# Side-chain swaps in a minibinder for a head decoration protein

The target was a head decoration protein from Alphaproteobacteria.

Target sequence: MAQRSRYTPSGRAQASRRADARGKLPVNSVAPAITGTATEGETLSLSTGTWSNTPDAYARIWKRDGVVISGATGATYVLTENDVGAVISGSVKATNLGVSAVANSNVTDEVAAAE

Starting binder: SEEIEEMMKAAEEEFNENMDSIEKMMEKAKKSGSARARRIYRALMNQYFDTREHYEEQMEQLEEMQ

Structure prediction before any mutation:
């Protein structure tokens, strides 16, 4: 996406001041963690980890073999047949008043087929 | 400002730690040489480039705050 940075919201109204770039940077002290059984049909959970400066928002991305799984942005992810043989990982973006940082989770074992 | 410079330093330190961790995992996977290990290595390569891209975006954001 070319030229995205020129849409930076300089001069925004007061309602958007929580996204003010003056927030303190979240720093990850405990990595996000994927837990659960890596087997087709099972549900994995991705924790946010622990962050300094009290983030006001978290965003999650799930990845199959390091490639973003489109639409998978929840705290949980249900493993499908498309995941069998792949490894699952994720990342968490923590935001504090418009200042963001990203941390990566562990990588699971290969997802086993059901049964 | 001093606050922004502190945030940039913290972001750089975290980035370096993340990259070092990814590189160590990539080296371990490379030593194995199995088909499974190559799949894991590709996942780590993608994570490596995503981490760098996120860092570059983060630094751009912080620079615009100055």
């Amino acid at each position: 996406m070319a030229q995205r940075s020129r849409y930076t919201p300089s001069g925004r109204a007061q309602a958007s001041r929580r996204a003010d770039a003056r927030g303190k940077l979240p720093v990850n002290s405990v990595a996000p963690a994927i837990t659960g059984t890596a087997t087709e049909g099972e549900t994995l959970s991705l924790s946010t980890g622990t962050w300094s400066n009290t983030p006001d928002a978290y965003a999650r991305i799930w990845k199959r073999d390091g490639v973003v799984i489109s639409g998978a942005t929840g705290a949980t992810y249900v493993l499908t047949e498309n995941d069998v043989g792949a490894v699952i990982s994720g990342s968490v973006k923590a935001t504090n008043l418009g200042v963001s940082a990203v941390a990566n989770s562990n990588v699971t074992d290969e997802v086993a087929a059901a049964e | 400002s001093e606050e922004i410079e502190e945030m940039m330093k913290a972001a750089e330190e975290e980035f370096n730690e993340n990259m070092d961790s990814i590189e160590k995992m990539m080296e371990k996977a490379k030593k194995s040489g199995s088909a499974r290990a190559r799949r894991i290595y590709r996942a780590l390569m993608n994570q490596y480039f995503d981490t760098r891209e996120h860092y570059e975006e983060q630094m751009e954001q912080l620079e615009e705050m100055q």

All structures and outcomes here were computed, with each verdict resting on a predicted interface rather than a laboratory measurement.

## In and around the binder's helix 2

The first candidate swapped N to K at position 46, in the binder's helix 2. The starting design could not be placed reliably on the target, so N46 had no known partners. The swap decreased predicted affinity. The variant's placement was also uncertain, leaving no contacts to explain the loss, and the starting design remained the current lead.

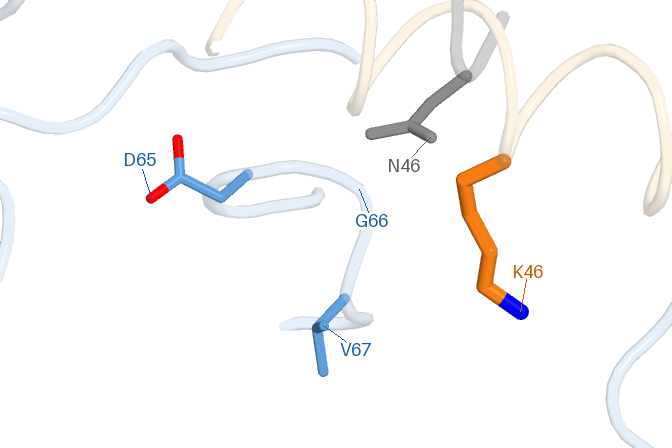
N to K at binder position 46 with target D65, G66 and V67; close-ups show the old side chain in gray, the new in orange and target residues in blue. In every panel, a dashed line is a polar contact in that particular model; the discussion ignores those that don't recur across predictions.

The next candidate combined A to K at position 43 with N to E at position 46, two helix 2 sites without established contacts. Its predicted binding was judged worse than the current lead's. Again no dependable binding mode emerged, and the loss could not be assigned to either new charge.

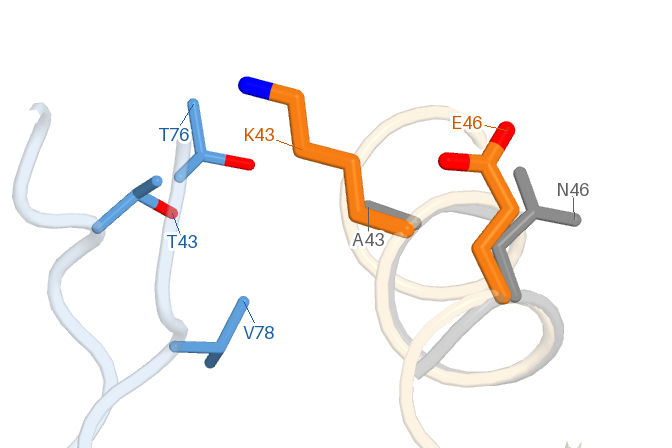
A to K at position 43 and N to E at position 46, with target T43, T76 and V78.

Another pair joined E to M at position 14, in helix 1, with N to H at position 46. Neither old residue had a defined partner. The outcome was a predicted gain in binding, and this candidate became the current lead. The binder now had a clear placement, with M14 against the target's V27 and H46 against its G66. Methionine plausibly suited a hydrophobic valine better than glutamate had, while a flat ring could rest on glycine's exposed backbone. Either swap, or both, could have been responsible.

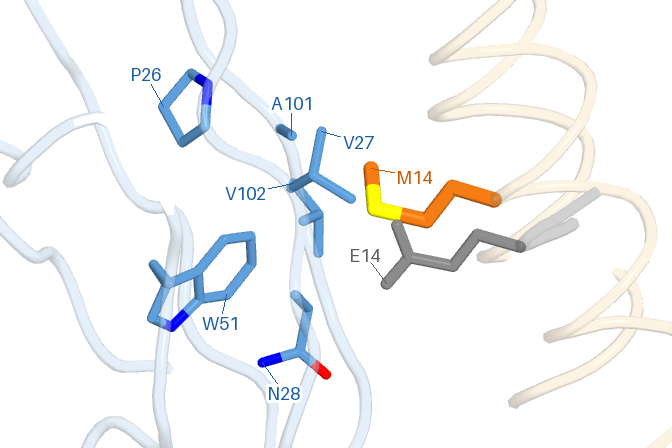
E to M at position 14, with target P26, V27, N28, W51, A101 and V102.

R to L at position 39 came next. This helix 2 arginine lay against the target's D65, G85 and E110, forming salt bridges to both acids and a hydrogen bond to the G85 backbone. The swap lowered predicted affinity and was dropped. The binder no longer settled in a definite place, probably because leucine could supply neither the positive charge nor the hydrogen bond.

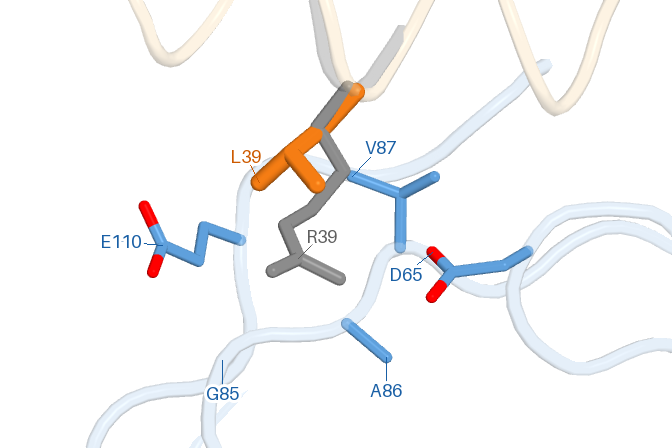
R to L at position 39, with target D65, G85, A86, V87 and E110.

R to L at position 39 was then paired with M to L at position 7, where the helix 1 methionine touched the target's L25. Against the current lead, modelled binding came out worse, and the placement was again uncertain. Removing the arginine had already been unfavorable alone, so this said little about leucine at position 7.

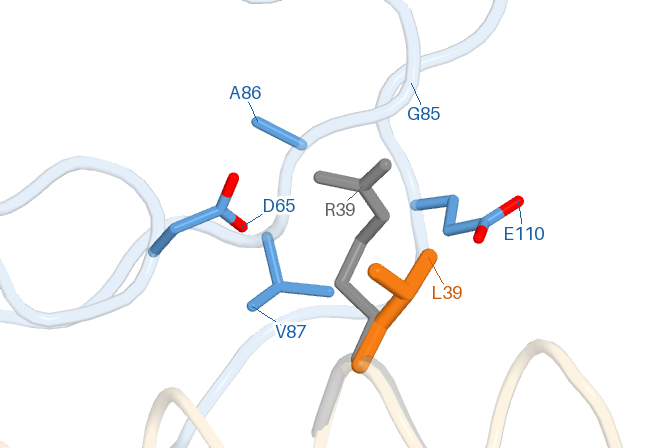
R to L at position 39 in the double swap, with target D65, G85, A86, V87 and E110.

## Facing the target's strand at V102

The following candidate swapped H to F at position 54, where the helix 2 histidine leaned on the target's V102. The result was a large predicted gain in binding, making this the current lead. F54 covered the target's S100, A101 and V102, and the binder's M14 also reached A101. A slightly larger, nonpolar ring probably covered this stretch of strand better, without burying histidine's polar nitrogens.

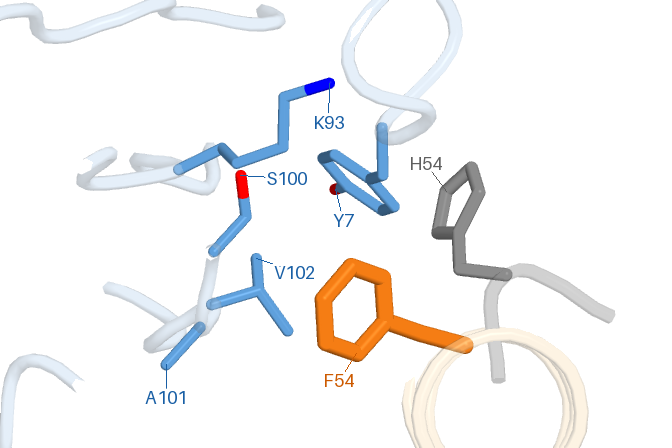
H to F at position 54, with target Y7, K93, S100, A101 and V102.

N to F at position 18 altered a helix 1 residue that only grazed the same target V102. This swap sharply decreased predicted affinity. No reliable complex remained to inspect, but a rigid ring may have been too bulky here, or unable to satisfy nearby polar groups.

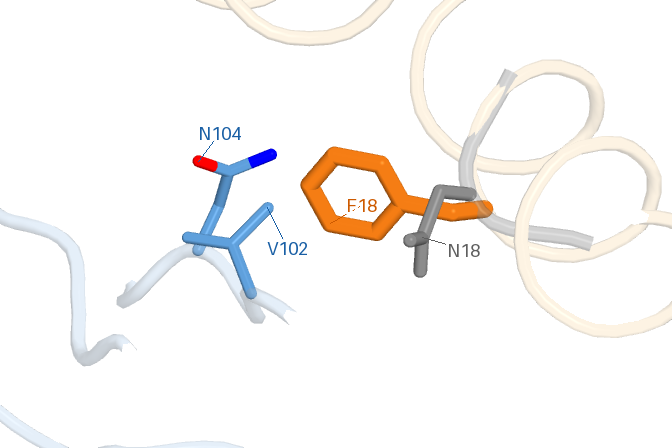
N to F at position 18, with target V102 and N104.

A to S at position 43 was tried with F to Y at position 54. A43 sat against the target's D65, and F54 against its S100 to V102. The candidate's predicted binding was judged far worse, and it lacked a settled placement. Each swap added a hydroxyl at a packed site, which can be costly without a hydrogen-bonding partner, but their effects could not be separated.

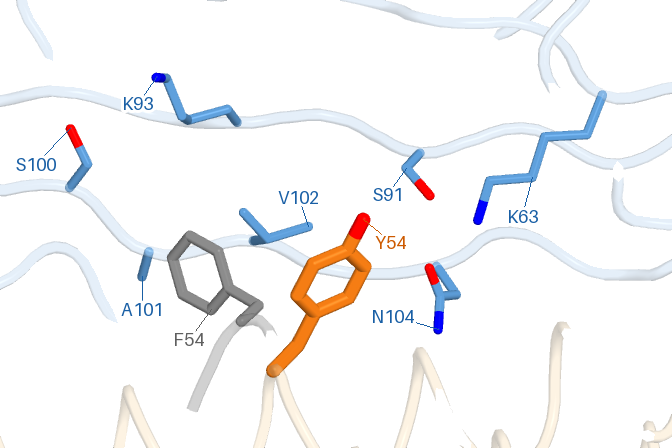
F to Y at position 54, with target K63, S91, K93, S100, A101, V102 and N104.

## Helix 1 and the packed face of helix 2

One candidate paired I to V at position 4 with A to V at position 43. I4, early in helix 1, touched the target's R22, while A43 met its D65. The outcome was a large loss of predicted binding. V4 made no lasting contact, and V43 touched the target's D65 and V107 as the binder shifted. Binder R39 lost target A86, H46 lost V67, and Q61 lost a hydrogen bond to the G98 backbone. The branched V43 may have pushed helix 2 out of place, though shortening residue 4 could also have mattered.

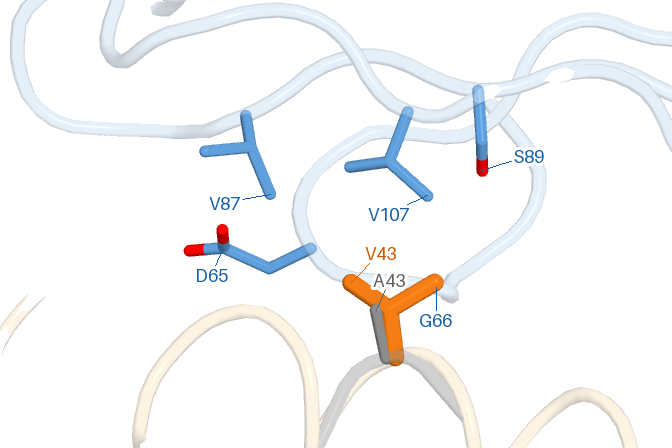
A to V at position 43, with target D65, G66, V87, S89 and V107.

A to F at position 11 changed a helix 1 residue that just brushed the target's L25. The swap greatly reduced modelled affinity. F11 did pack against L25, but the binder moved. Its M7 traded the target's K24 for A19, its I4 left R22, and its Q61 lost the bond to G98. The ring apparently needed more room than the existing arrangement offered.

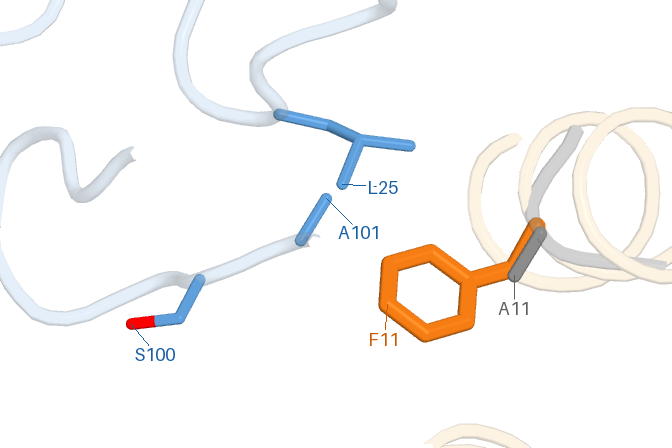
A to F at position 11, with target L25, S100 and A101.

E to R at position 3 came with F to L at position 54. E3, in helix 1, formed a salt bridge with the target's R22, and F54 covered its S100 to V102. Predicted binding was rated far below the current lead's, and the model could not place the binder with confidence. Charge repulsion near R22 and loss of the broad ring were both plausible causes.

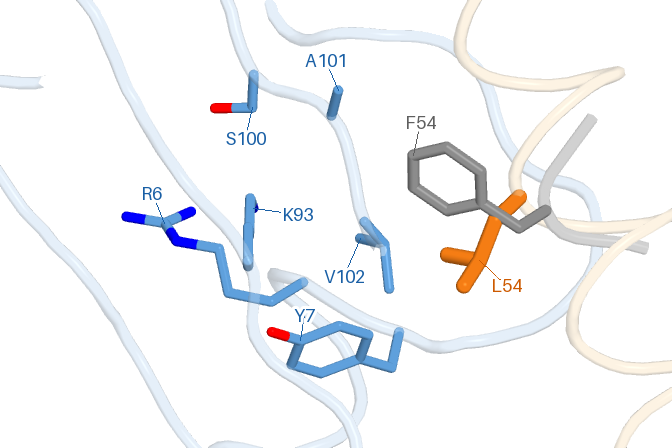
F to L at position 54, with target R6, Y7, K93, S100, A101 and V102.

A to L at position 11 revisited the alanine lightly touching the target's L25. The result was a steep loss of predicted binding. Leucine packed on L25, but the binder again shifted, breaking the contacts of its I4 with target R22 and its Q61 with G98. Two larger hydrophobic residues had now behaved alike, suggesting that A11's small size let the helix lie close.

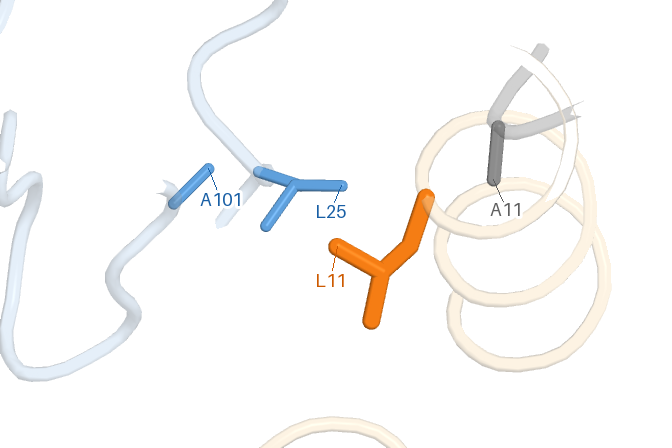
A to L at position 11, with target L25 and A101.

F to V at position 54 replaced the ring over the target's S100, A101 and V102, this time with no accompanying swap. Predicted affinity fell sharply. Valine reached only V102, and the binder's R39 no longer packed against the target's D65. Being hydrophobic was evidently insufficient here, and phenylalanine's breadth probably mattered too.

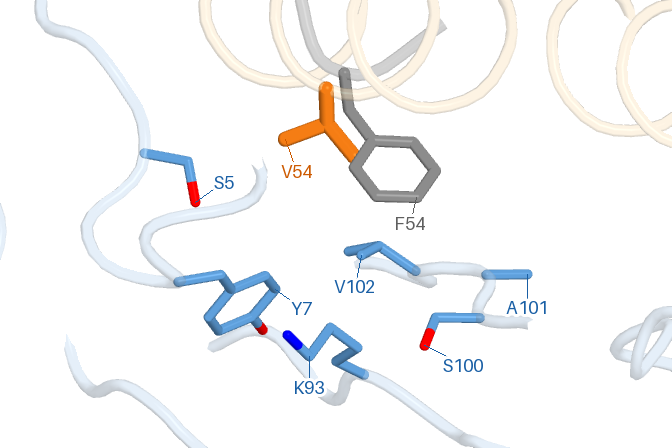
F to V at position 54, with target S5, Y7, K93, S100, A101 and V102.

## Around the target's N104 and the rim of the interface

Q to M at position 47 changed a helix 2 residue resting on the target's N104. The candidate was judged a better predicted binder and became the current lead. M47 kept the same partner, while the binder's R39 lost its salt bridge to target E110. The contacts did not explain the gain, although methionine may have filled the space without burying a polar amide.

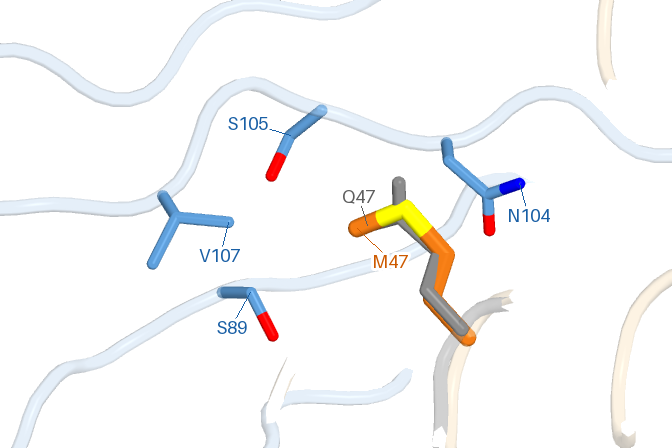
Q to M at position 47, with target S89, N104, S105 and V107.

M to L at position 65 altered the end of helix 2, where methionine lay against the target's R22. There was no real change in predicted binding, so M65 stayed. The shorter leucine only skimmed R22, and the salt bridge from binder R39 to target E110 returned. Close packing at this edge may have mattered little, or the two changes may have offset each other.

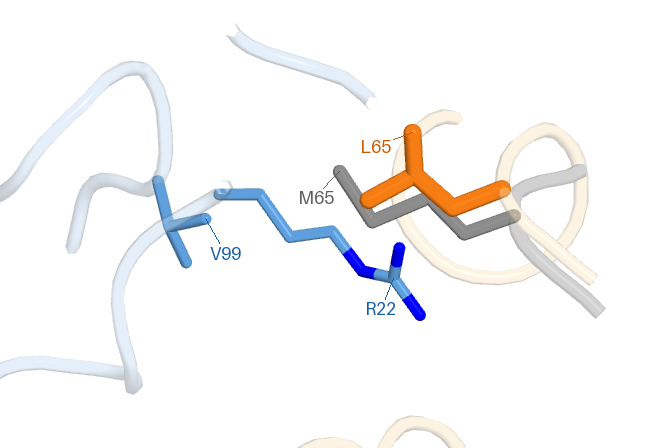
M to L at position 65, with target R22 and V99.

I to A at position 22 was combined with E to L at position 56. I22, in helix 1, made glancing contact with the target's N104, and E56, in helix 2, had no regular partner. The pair left predicted affinity essentially unaltered and was not kept. A22 lost touch with the target, while L56 and the binder's F15 met the target's Y7 in a shifted arrangement. Binder M7 moved from target K24 and L25 to V99, I4 left R22, and R39 regained E110. New packing seemed merely to replace old.

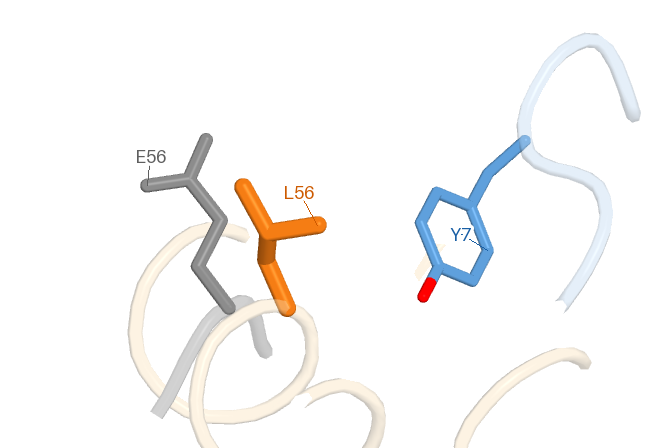
E to L at position 56, with target Y7.

N to Q at position 18 was tried alongside R to Y at position 36. N18 grazed the target's V102, while R36, in helix 2, formed a salt bridge with its D109 and touched E110. Modelled binding was judged better, and both swaps entered the current lead. Q18 hydrogen-bonded to the backbone of the target's V102 and N104, bonded further with N104 and packed on A103. Y36 lay against the target's D109 and E110 with a hydrogen bond to D109, and binder M65 gained target V99. Glutamine's extra carbon probably brought its amide within reach of the strand, offering bonds that phenylalanine could not, but tyrosine may have contributed as well.

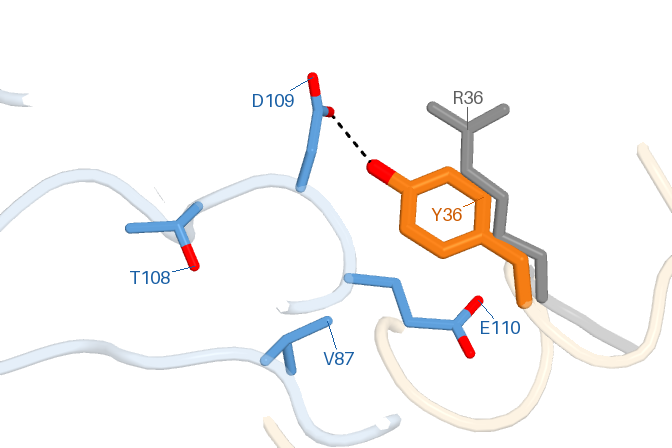
R to Y at position 36, with target V87, T108, D109 and E110.

I to V at position 40 was paired with Q to D at position 61, both in helix 2. I40 lightly touched the target's V87 and V107, and Q61 by then had no consistent partner. The outcome was a gain in predicted binding, and both swaps were kept. V40 packed against the target's V107, and D61 formed a salt bridge with its R12, although binder Y36 lost its hydrogen bond to D109. A snugger fit, the new charge pair or both could have produced the gain.

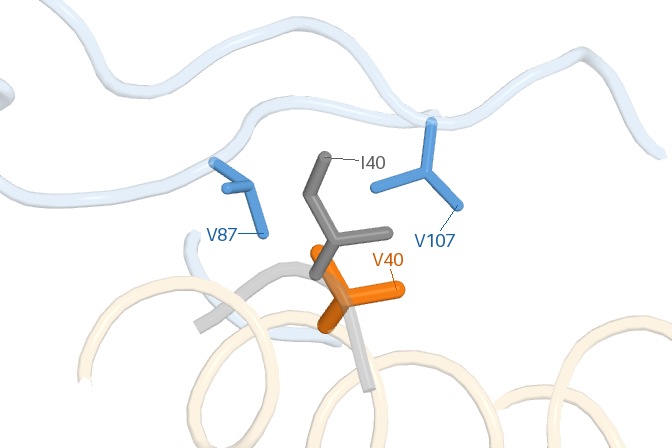
I to V at position 40, with target V87 and V107.

## What the target favors

That last candidate was the best overall, with a confidently modelled interface and far better predicted binding than the start. It carried the new residues M14, Q18, Y36, V40, H46, M47, F54 and D61.

Final binder: SEEIEEMMKAAEEMFNEQMDSIEKMMEKAKKSGSAYARRVYRALMHMYFDTREFYEEQMEDLEEMQ

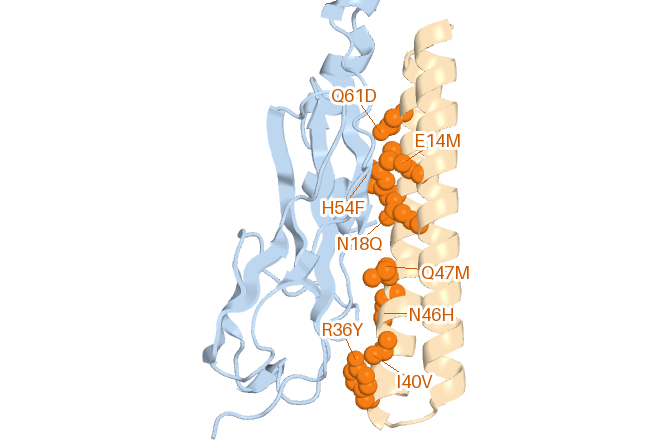
The final complex, with the target pale blue, the binder pale orange and side chains that differ from the start as orange spheres.

The predictions favored a broad nonpolar ring at binder position 54, over the target's S100 to V102, and arginine at 39, beside its D65 and G85 backbone. They also favored methionine at 47, against the target's N104, and a small residue at 11, near its L25.

Other preferences came from paired swaps and were less certain: methionine at 14 by the target's V27, histidine at 46 on G66, glutamine at 18 bonding to the strand, tyrosine at 36 over D109 and E110, valine at 40 on V107, and aspartate at 61 facing R12. The binder's D50 and E57, never varied, formed further salt bridges to the target's K63 and R12.

The predictions argued against bulk at binder position 11, phenylalanine at 18, leucine at 39, valine at 54 and, in the starting design, lysine at 46. Every replacement of binder A43 also fared worse, though always alongside another swap, so alanine remained the cautious choice there.